The starting design is a 93-residue minibinder against the nitrogen regulatory protein P-II from Bacillota.

Target sequence: MKEVWAVIRMNKVTQTKKALIEKGFNGLTAMKVMGRGHSLRDLDKIPDVEDKHEEREMLLESMLKGGRLIPKRLLLLVVPDEDVQKAVQTIIEVNKEGHSGDGKIFVLPVADAARVRTGDRGEEAI

Starting design: SDDDGRLALLGEFEFPLRLRSDAQKKVAADIAIGFTLPDAKSIEVEIVERRGNVTIARALVTRPDRPDVRVTVVIVDQGDSAVLHLFRRRLNQ

A model of the two together, with the target as the first chain:
Amino acid sequence: MKEVWAVIRMNKVTQTKKALIEKGFNGLTAMKVMGRGHSLRDLDKIPDVEDKHEEREMLLESMLKGGRLIPKRLLLLVVPDEDVQKAVQTIIEVNKEGHSGDGKIFVLPVADAARVRTGDRGEEAI
Amino acid sequence: SDDDGRLALLGEFEFPLRLRSDAQKKVAADIAIGFTLPDAKSIEVEIVERRGNVTIARALVTRPDRPDVRVTVVIVDQGDSAVLHLFRRRLNQ
């Protein structure tokens, strides 16, 4: 069993979930990573990289909306080892059409795999 | 007191899951740093200390054509979630 963590663009979450379900992956969770805004002066001291302008504007907009409004999209799924490449390729294929802000995909070992519904353990829990 | 170690808060992030392993903590730190420093070329995270429900990690962030950034990540376990506090060293005094 492996955990696959994927940082997904907000507008790609539904498409990515649908594609994974169509490939037989049904143990997936999309979650919000809640960010907290900081001083605009501190953000202005982040290095000037013109290709990062869009992300800075999104961050500033969240701060202007009043606080803990930098939601990030994280997709988590637990898959058998033999299915990791299939899951990763599915995520890449859906998300590569976003020319800027390609997501990150992490594959890491599972210490304990359990389904919330049954409390099962190990690979049978998927 | 000594302010040569002054740190500027870059961001705070709440992950709505328990981070049970060092691998999960390192991945969460990498993700949080990437949201805060989106020009990062590489992010190398090391767990340096654990104190109760707090884990301290340090990351070296390399960037294209810019100096490296050292980020301290304070990871606070809250049971079914984790909060990451990100700091960088303040420039000059």
């Amino acid at each position: 069993m492996k955990e696959v963590w994927a940082v997904i663009r907000m507008n790609k979450v539904t498409q990515t979930k649908k594609a994974l379900i169509e490939k037989g992956f049904n143990g997936l969770t999309a979650m919000k990573v809640m960010g907290r805004g900081h001083s605009l002066r501190d953000l202005d001291k982040i290095p000037d990289v013109e290709d990062k302008h869009e992300e800075r504007e999104m961050l500033l907009e969240s701060m202007l909306k009043g606080g803990r409004l930098i939601p990030k999209r994280l997709l988590l799924l637990v898959v058998p080892d033999e299915d990791v490449q299939k899951a990763v390729q599915t995520i890449i294929e859906v998300n590569k059409e976003g020319h800027s802000g390609d997501g990150k995909i992490f594959v890491l070992p599972v210490a304990d795999a359990a389904r919330v519904r049954t409390g099962d353990r190990g690979e049978e829990a998927i | 007191s000594d302010d040569d170690g002054r740190l500027a808060l870059l961001g705070e992030f709440e992950f709505p899951l328990r981070l049970r392993s060092d691998a999960q903590k390192k991945v969460a730190a990498d993700i949080a740093i990437g949201f805060t420093l989106p020009d990062a070329k590489s992010i190398e995270v090391e767990i340096v200390e654990r104190r109760g429900n707090v884990t301290i990690a340090r990351a070296l962030v390399t960037r294209p054509d810019r100096p490296d950034v050292r980020v301290t990540v304070v990871i606070v376990d809250q049971g079914d979630s984790a909060v990451l506090h990100l700091f960088r060293r303040r420039l000059n005094q």

The binder's first strand pairs with a target strand, its Glu12 and Glu14 making backbone hydrogen bonds to target Arg36 and Met34. Its first helix lays Val27, Ile31 and Phe35 across a largely hydrophobic patch that includes target Trp5, Val7 and Phe106.

All structures and effects here are computed rather than measured, each effect reflecting how a structure prediction model rates the interface. Every swap is in the binder, and each mutant is compared with the working design, the best one so far.

## Mutant 1

Problem: What happens with Phe35→Trp in the first helix and Arg50→Val in the second strand?

Solution: Predicted binding is stronger, and both swaps are kept. Trp35 retains phenylalanine's contacts with target Val7 and Lys72 and adds Val33, which binder Pro16 also reaches as the pose shifts. Position 50 makes no lasting contact either way, so the larger ring is the likelier cause, though it is not tested alone.

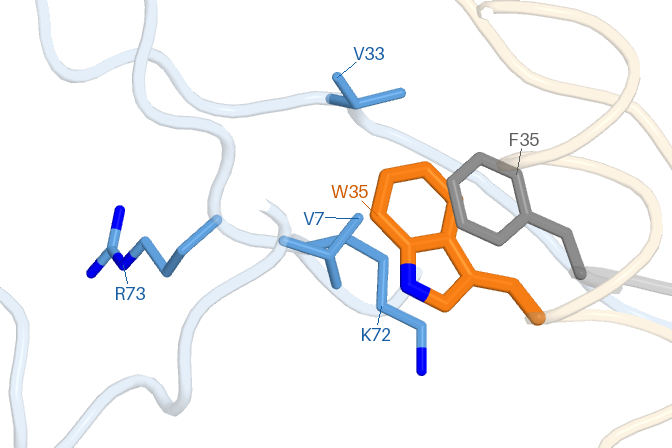
Phe35→Trp beside target Val7, Val33 and Lys72, with the old side chain gray, the new one orange and target residues blue. Only one of the repeated predictions is pictured each time, with dashes for its possible hydrogen bonds; only those that persist from model to model count as bonds in the text.

## Mutant 2

Problem: How do two tyrosines fare, Glu12→Tyr in the first strand and Trp35→Tyr in the helix?

Solution: The mutant comes out behind in the prediction. Tyr12 keeps the backbone bond to target Arg36 and gains Leu60, but in the shifted pose Tyr35 trades target Val7 and Val33 for Ile70. Losing the valines may outweigh the gains, although the swaps cannot be separated.

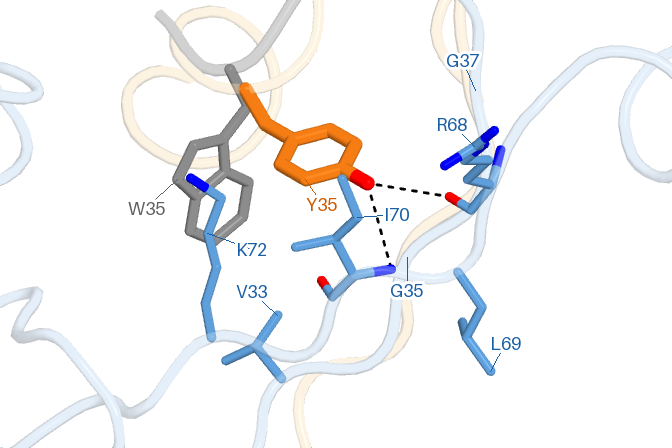
Trp35→Tyr with target Val33, Ile70 and Lys72.

## Mutant 3

Problem: What does Ile31→Trp do in the first helix?

Solution: Computed binding drops sharply. Ile31 rests against target Val7 and Phe106, whereas the mutant cannot be placed reliably on the target. The indole ring is probably too bulky for a space that isoleucine already fills.

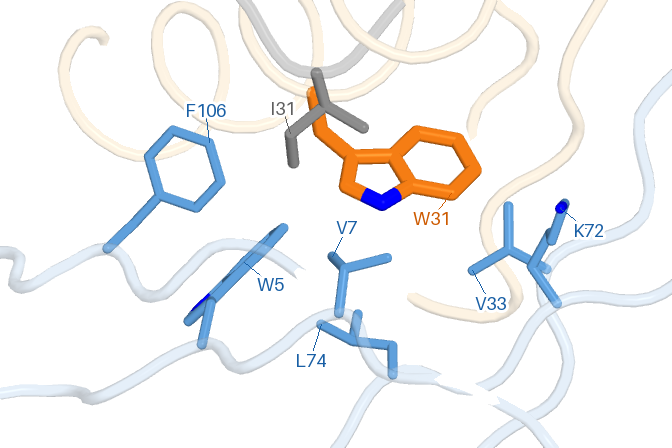
Ile31→Trp among target Trp5, Val7 and Phe106.

## Mutant 4

Problem: What follows from Glu12→Leu together with Phe87→Tyr in the fifth strand?

Solution: Computed binding goes up, and both swaps enter the working design. Leu12 preserves the backbone bond to target Arg36 and adds hydrophobic packing against Leu64. Tyr87 meets target Arg56, where phenylalanine had no consistent partner. Binder Gly5 and Arg6 also gain hydrogen bonds to the backbone of a target loop, at Asp51 and Asp48. Either swap, or both, could be responsible.

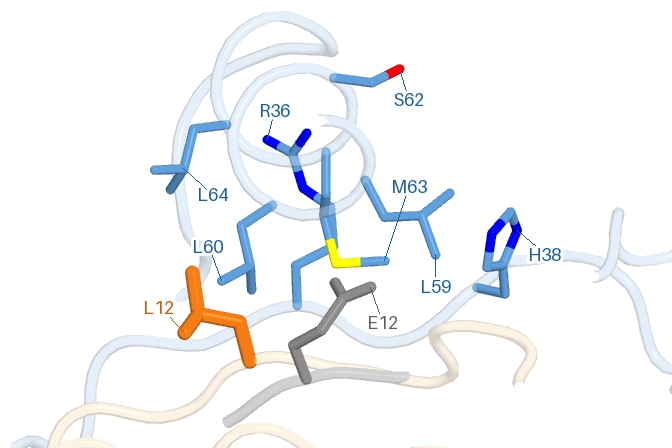
Glu12→Leu near target Arg36, Leu60, Met63 and Leu64.

## Mutant 5

Problem: Does Ser21→Thr, in the loop before the first helix, change anything?

Solution: The swap is predicted to be neutral and is not kept. Serine only grazes target Ala111, and threonine has no regular contact, so the added methyl seems to have little to act on.

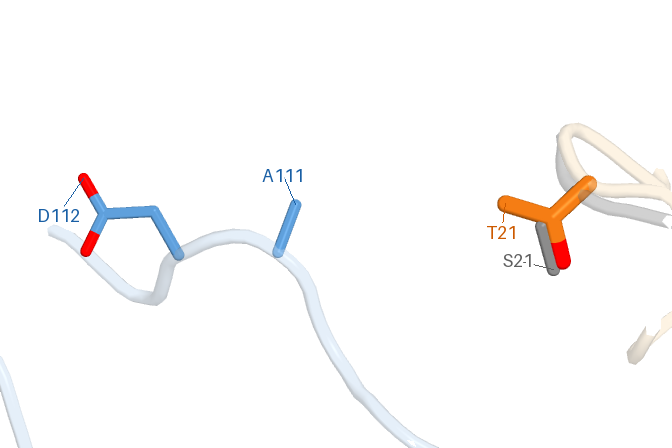
Ser21→Thr near target Ala111 and Asp112.

## Mutant 6

Problem: How does the first strand take Leu12→Asp?

Solution: Predicted binding is weaker. The backbone bond to target Arg36 survives, but the packing against Leu64 is lost. The binder shifts, and its Gly5 and Arg6 lose their hydrogen bonds to the target loop. A short, charged side chain appears to be a poor substitute beside the target helix's nonpolar face.

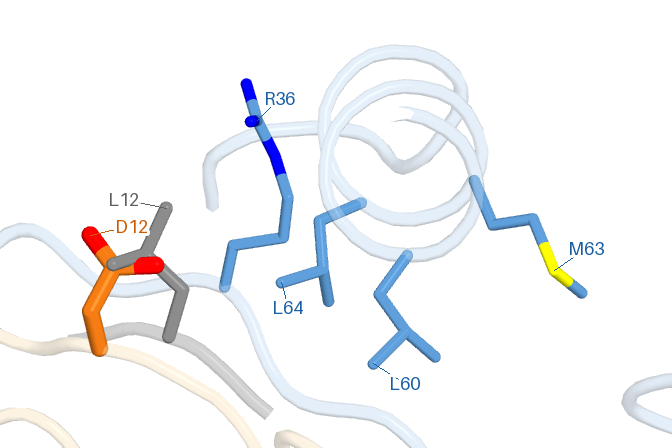
Leu12→Asp with target Arg36, Met63 and Leu64.

## Mutant 7

Problem: What is the effect of His85→Phe in the fifth strand?

Solution: It is predicted to be harmful. Both rings lie against target Leu60, so the local contacts do not explain the result. Binder Gly5 and Arg6 lose contacts with target Asp51 and Asp48, but the link to this swap is unclear.

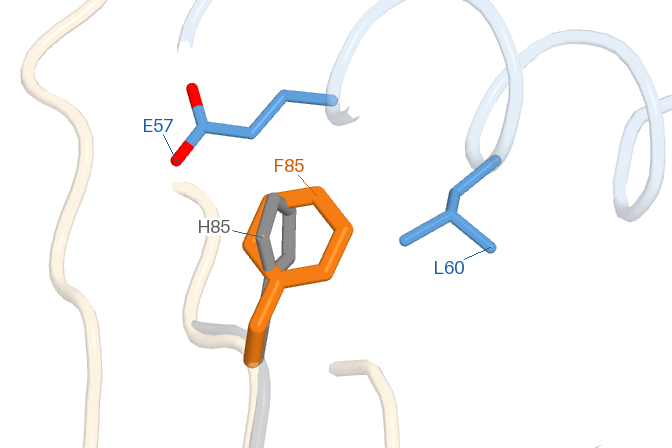
His85→Phe beside target Glu57 and Leu60, with the old binder laid onto the new pose.

## Mutant 8

Problem: Where does Glu14→His, in the first strand, leave the design?

Solution: Computed binding is about the same, and Glu14 stays. Either residue bonds to target Met34 through its backbone, which may explain the tolerance. Elsewhere, binder Leu12 gains target Leu60 and Met63 while binder Arg6 loses its loop contacts, changes that may offset each other.

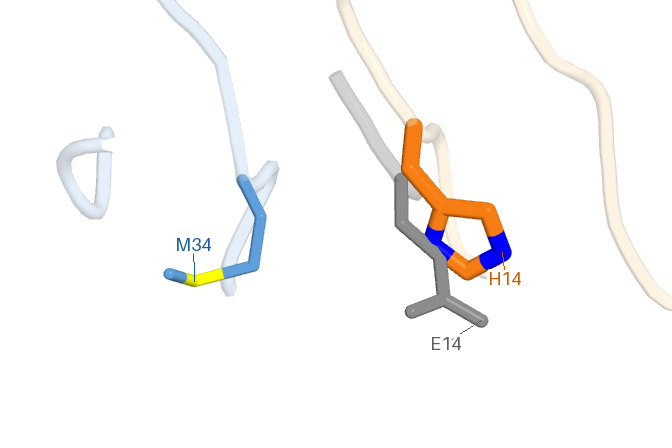
Glu14→His next to target Met34.

## Mutant 9

Problem: What about Leu12→Thr, which brings in a residue common in strands?

Solution: Computed binding goes down. As with aspartate, the bond to target Arg36 remains, the Leu64 contact disappears, and the pose shifts at the expense of loop contacts. Threonine is uncharged, which suggests that the shared problem is losing leucine's hydrophobic reach.

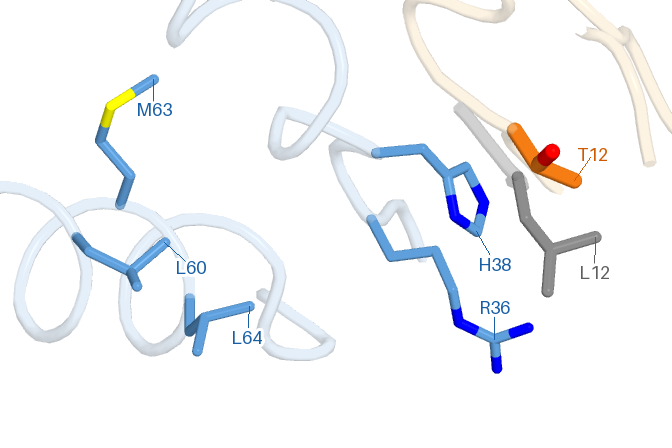
Leu12→Thr with target Arg36, Leu60 and Leu64.

## Mutant 10

Problem: What happens when Leu12→Asp is paired with Val27→Phe in the first helix?

Solution: The pair is predicted to be strongly deleterious, and no dependable pose emerges. Val27 normally nestles among target Trp5, Phe106 and Leu108, while Leu12 touches target Leu64. Aspartate alone did less damage, so crowding by the phenyl ring probably adds to the loss.

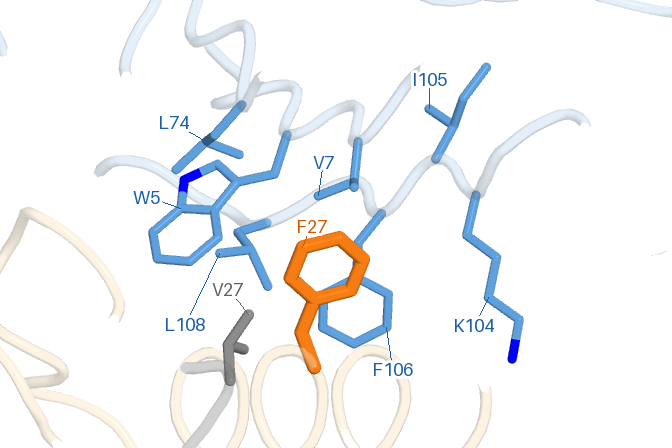
Val27→Phe among target Trp5, Phe106 and Leu108.

## Mutant 11

Problem: How do Asp30→Trp in the first helix and Arg66→Tyr in a loop perform together?

Solution: Predicted binding is much weaker. Trp30 keeps aspartate's contact with target Phe106 and also lies against Lys104, while Tyr66 removes a positive charge near target Arg41. These changes look benign and do not explain the drop. However, tryptophan cannot pair with the charge of target Lys104, as Asp30 does in the starting design, and binder Arg6 and Ala8 lose loop contacts. Neither swap can be singled out.

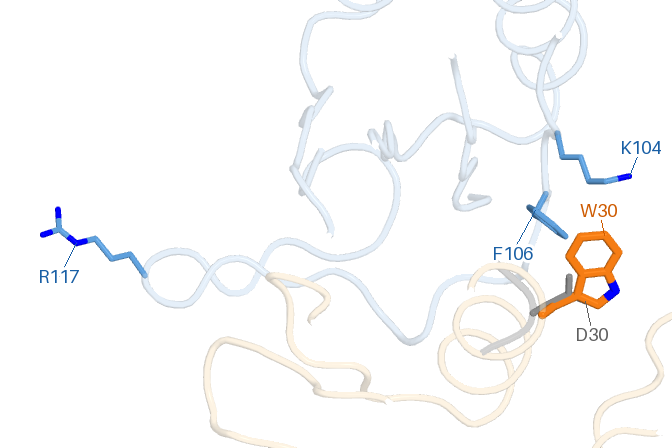
Asp30→Trp with target Lys104, Phe106 and Arg117.

## Mutant 12

Problem: What comes of Gly5→Asp near the N-terminus and Trp35→Leu in the helix?

Solution: This mutant falls far behind in the prediction. Asp5 loses glycine's backbone bond to target Asp51, perhaps repelled by that acidic loop. Leu35 keeps target Lys72 but no longer reaches Val7 or Val33. Both losses plausibly contribute.

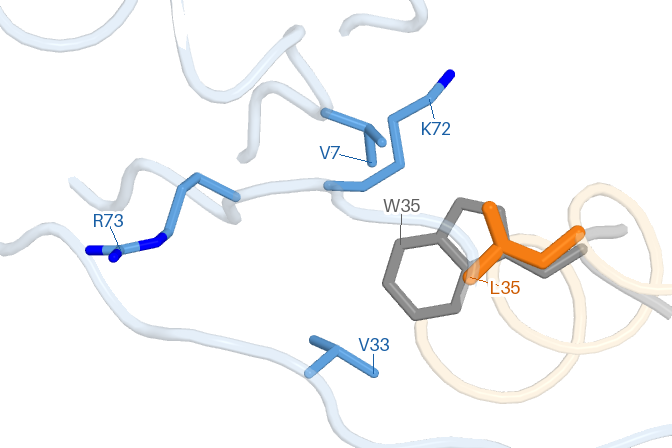
Trp35→Leu beside target Val7, Val33 and Lys72.

## Mutant 13

Problem: What do two new charges do, Val27→Glu in the helix and Tyr87→Arg in the fifth strand?

Solution: Computed binding falls steeply, and the binder's placement becomes uncertain. Glutamate would bury a charge where valine meets target Trp5, Phe106 and Leu108. Arginine would face a like charge in target Arg56, tyrosine's partner. Either mismatch could account for the result.

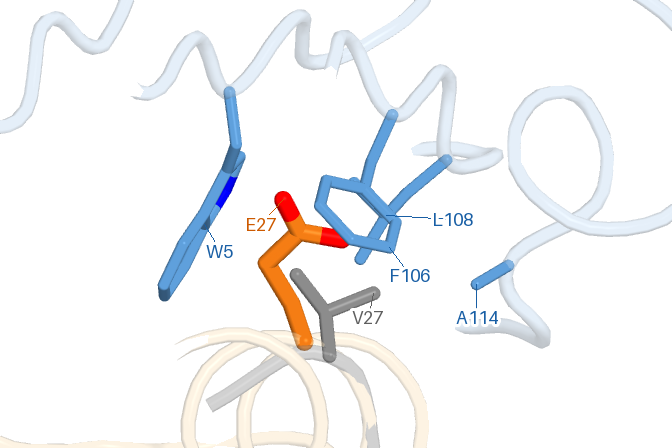
Val27→Glu among target Trp5, Phe106 and Leu108, with the mutant laid onto the earlier design's pose.

## Mutant 14

Problem: How does Val74→Phe fare in the fourth strand?

Solution: The swap is predicted to be beneficial and joins the working design. Valine has no stable contact, whereas phenylalanine reaches target Arg56, probably helping because a flat ring packs well against arginine. Binder Leu12 also gains packing with target Arg36 and Met63, and binder Phe13 with target Ile70, though binder Pro16 leaves target Val33.

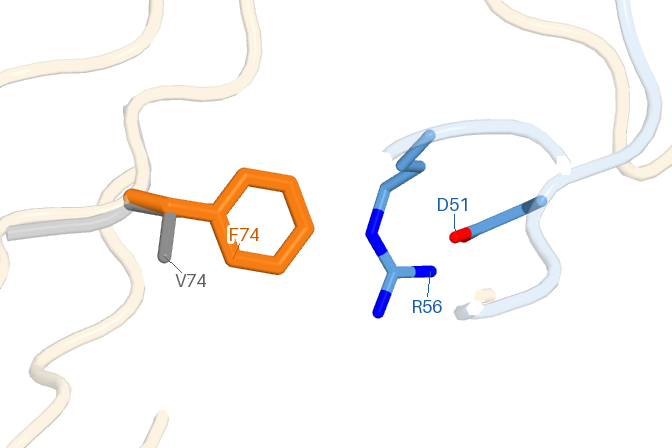
Val74→Phe near target Asp51 and Arg56.

## Mutant 15

Problem: What results from Ala23→Val and Asp30→Tyr, both in the first helix?

Solution: Together they are predicted to be very harmful. Val23 settles against target Leu108, which alanine only brushes. Tyr30 keeps target Phe106 but gives up the salt bridge to Lys104, and binder Arg6 and Ala8 lose loop contacts. A second large loss with an aromatic residue at position 30 suggests that aspartate matters, though both cases include another swap.

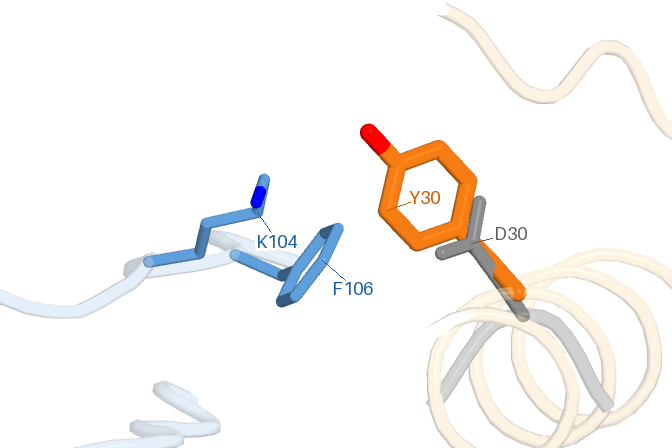
Asp30→Tyr beside target Lys104 and Phe106.

## Mutant 16

Problem: What does Arg6→Asn do in the N-terminal loop?

Solution: Predicted binding weakens, so Arg6 stays. Arginine hydrogen-bonds to the backbone of target Asp48 and lies against Asp48 and Val49, while asparagine holds none of these contacts. Binder Leu7 also loses its backbone bond to target Val49. Arginine's length and positive charge probably both suit this acidic loop.

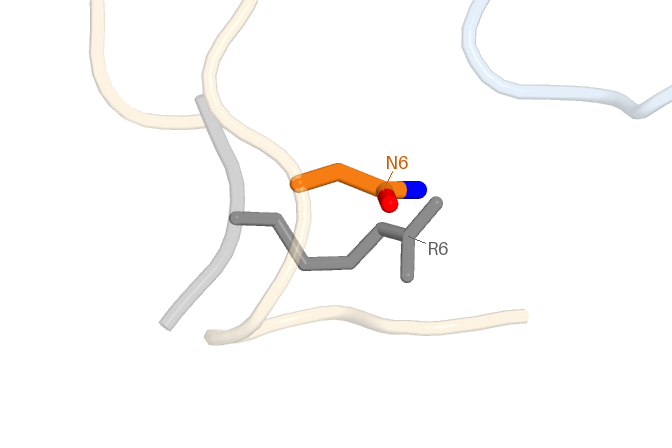
Arg6→Asn, with the old binder laid onto the new pose.

## What the target wants

The best design is mutant 14, which carries Glu12→Leu, Phe35→Trp, Arg50→Val, Val74→Phe and Phe87→Tyr. Its predicted binding is much stronger than that of the starting design, and its interface is modelled with confidence.

Final design: SDDDGRLALLGLFEFPLRLRSDAQKKVAADIAIGWTLPDAKSIEVEIVEVRGNVTIARALVTRPDRPDVRVTVFIVDQGDSAVLHLYRRRLNQ

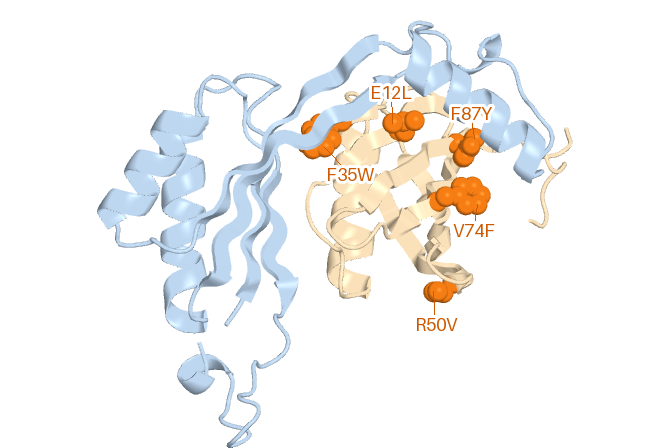
The final complex, with the target pale blue, the binder pale orange and side chains that differ from the start as orange spheres.

On the binder's helix, the predictions favor hydrophobic side chains sized to their sites: compact Val27 and Ile31 over target Trp5, Val7 and Phe106, and a broad Trp35 reaching target Val33. They also appear to favor Asp30 opposite target Lys104.

Along the binder's first strand, backbone pairing carries much of the interface. Position 14 accepts glutamate or histidine, while position 12 does best with leucine against target Met63 and Leu64. Beyond that strand, the predictions favor aromatic rings at binder positions 74 and 87 beside target Arg56, histidine at 85 against target Leu60, and arginine at 6 on the target's acidic loop.

Single swaps argue against tryptophan at binder position 31, short polar residues at 12, phenylalanine at 85 and asparagine at 6. With the lesser certainty of paired swaps, the predictions also disfavor bulk or negative charge at 27, aromatic residues at 30, smaller side chains at 35 and aspartate in place of Gly5.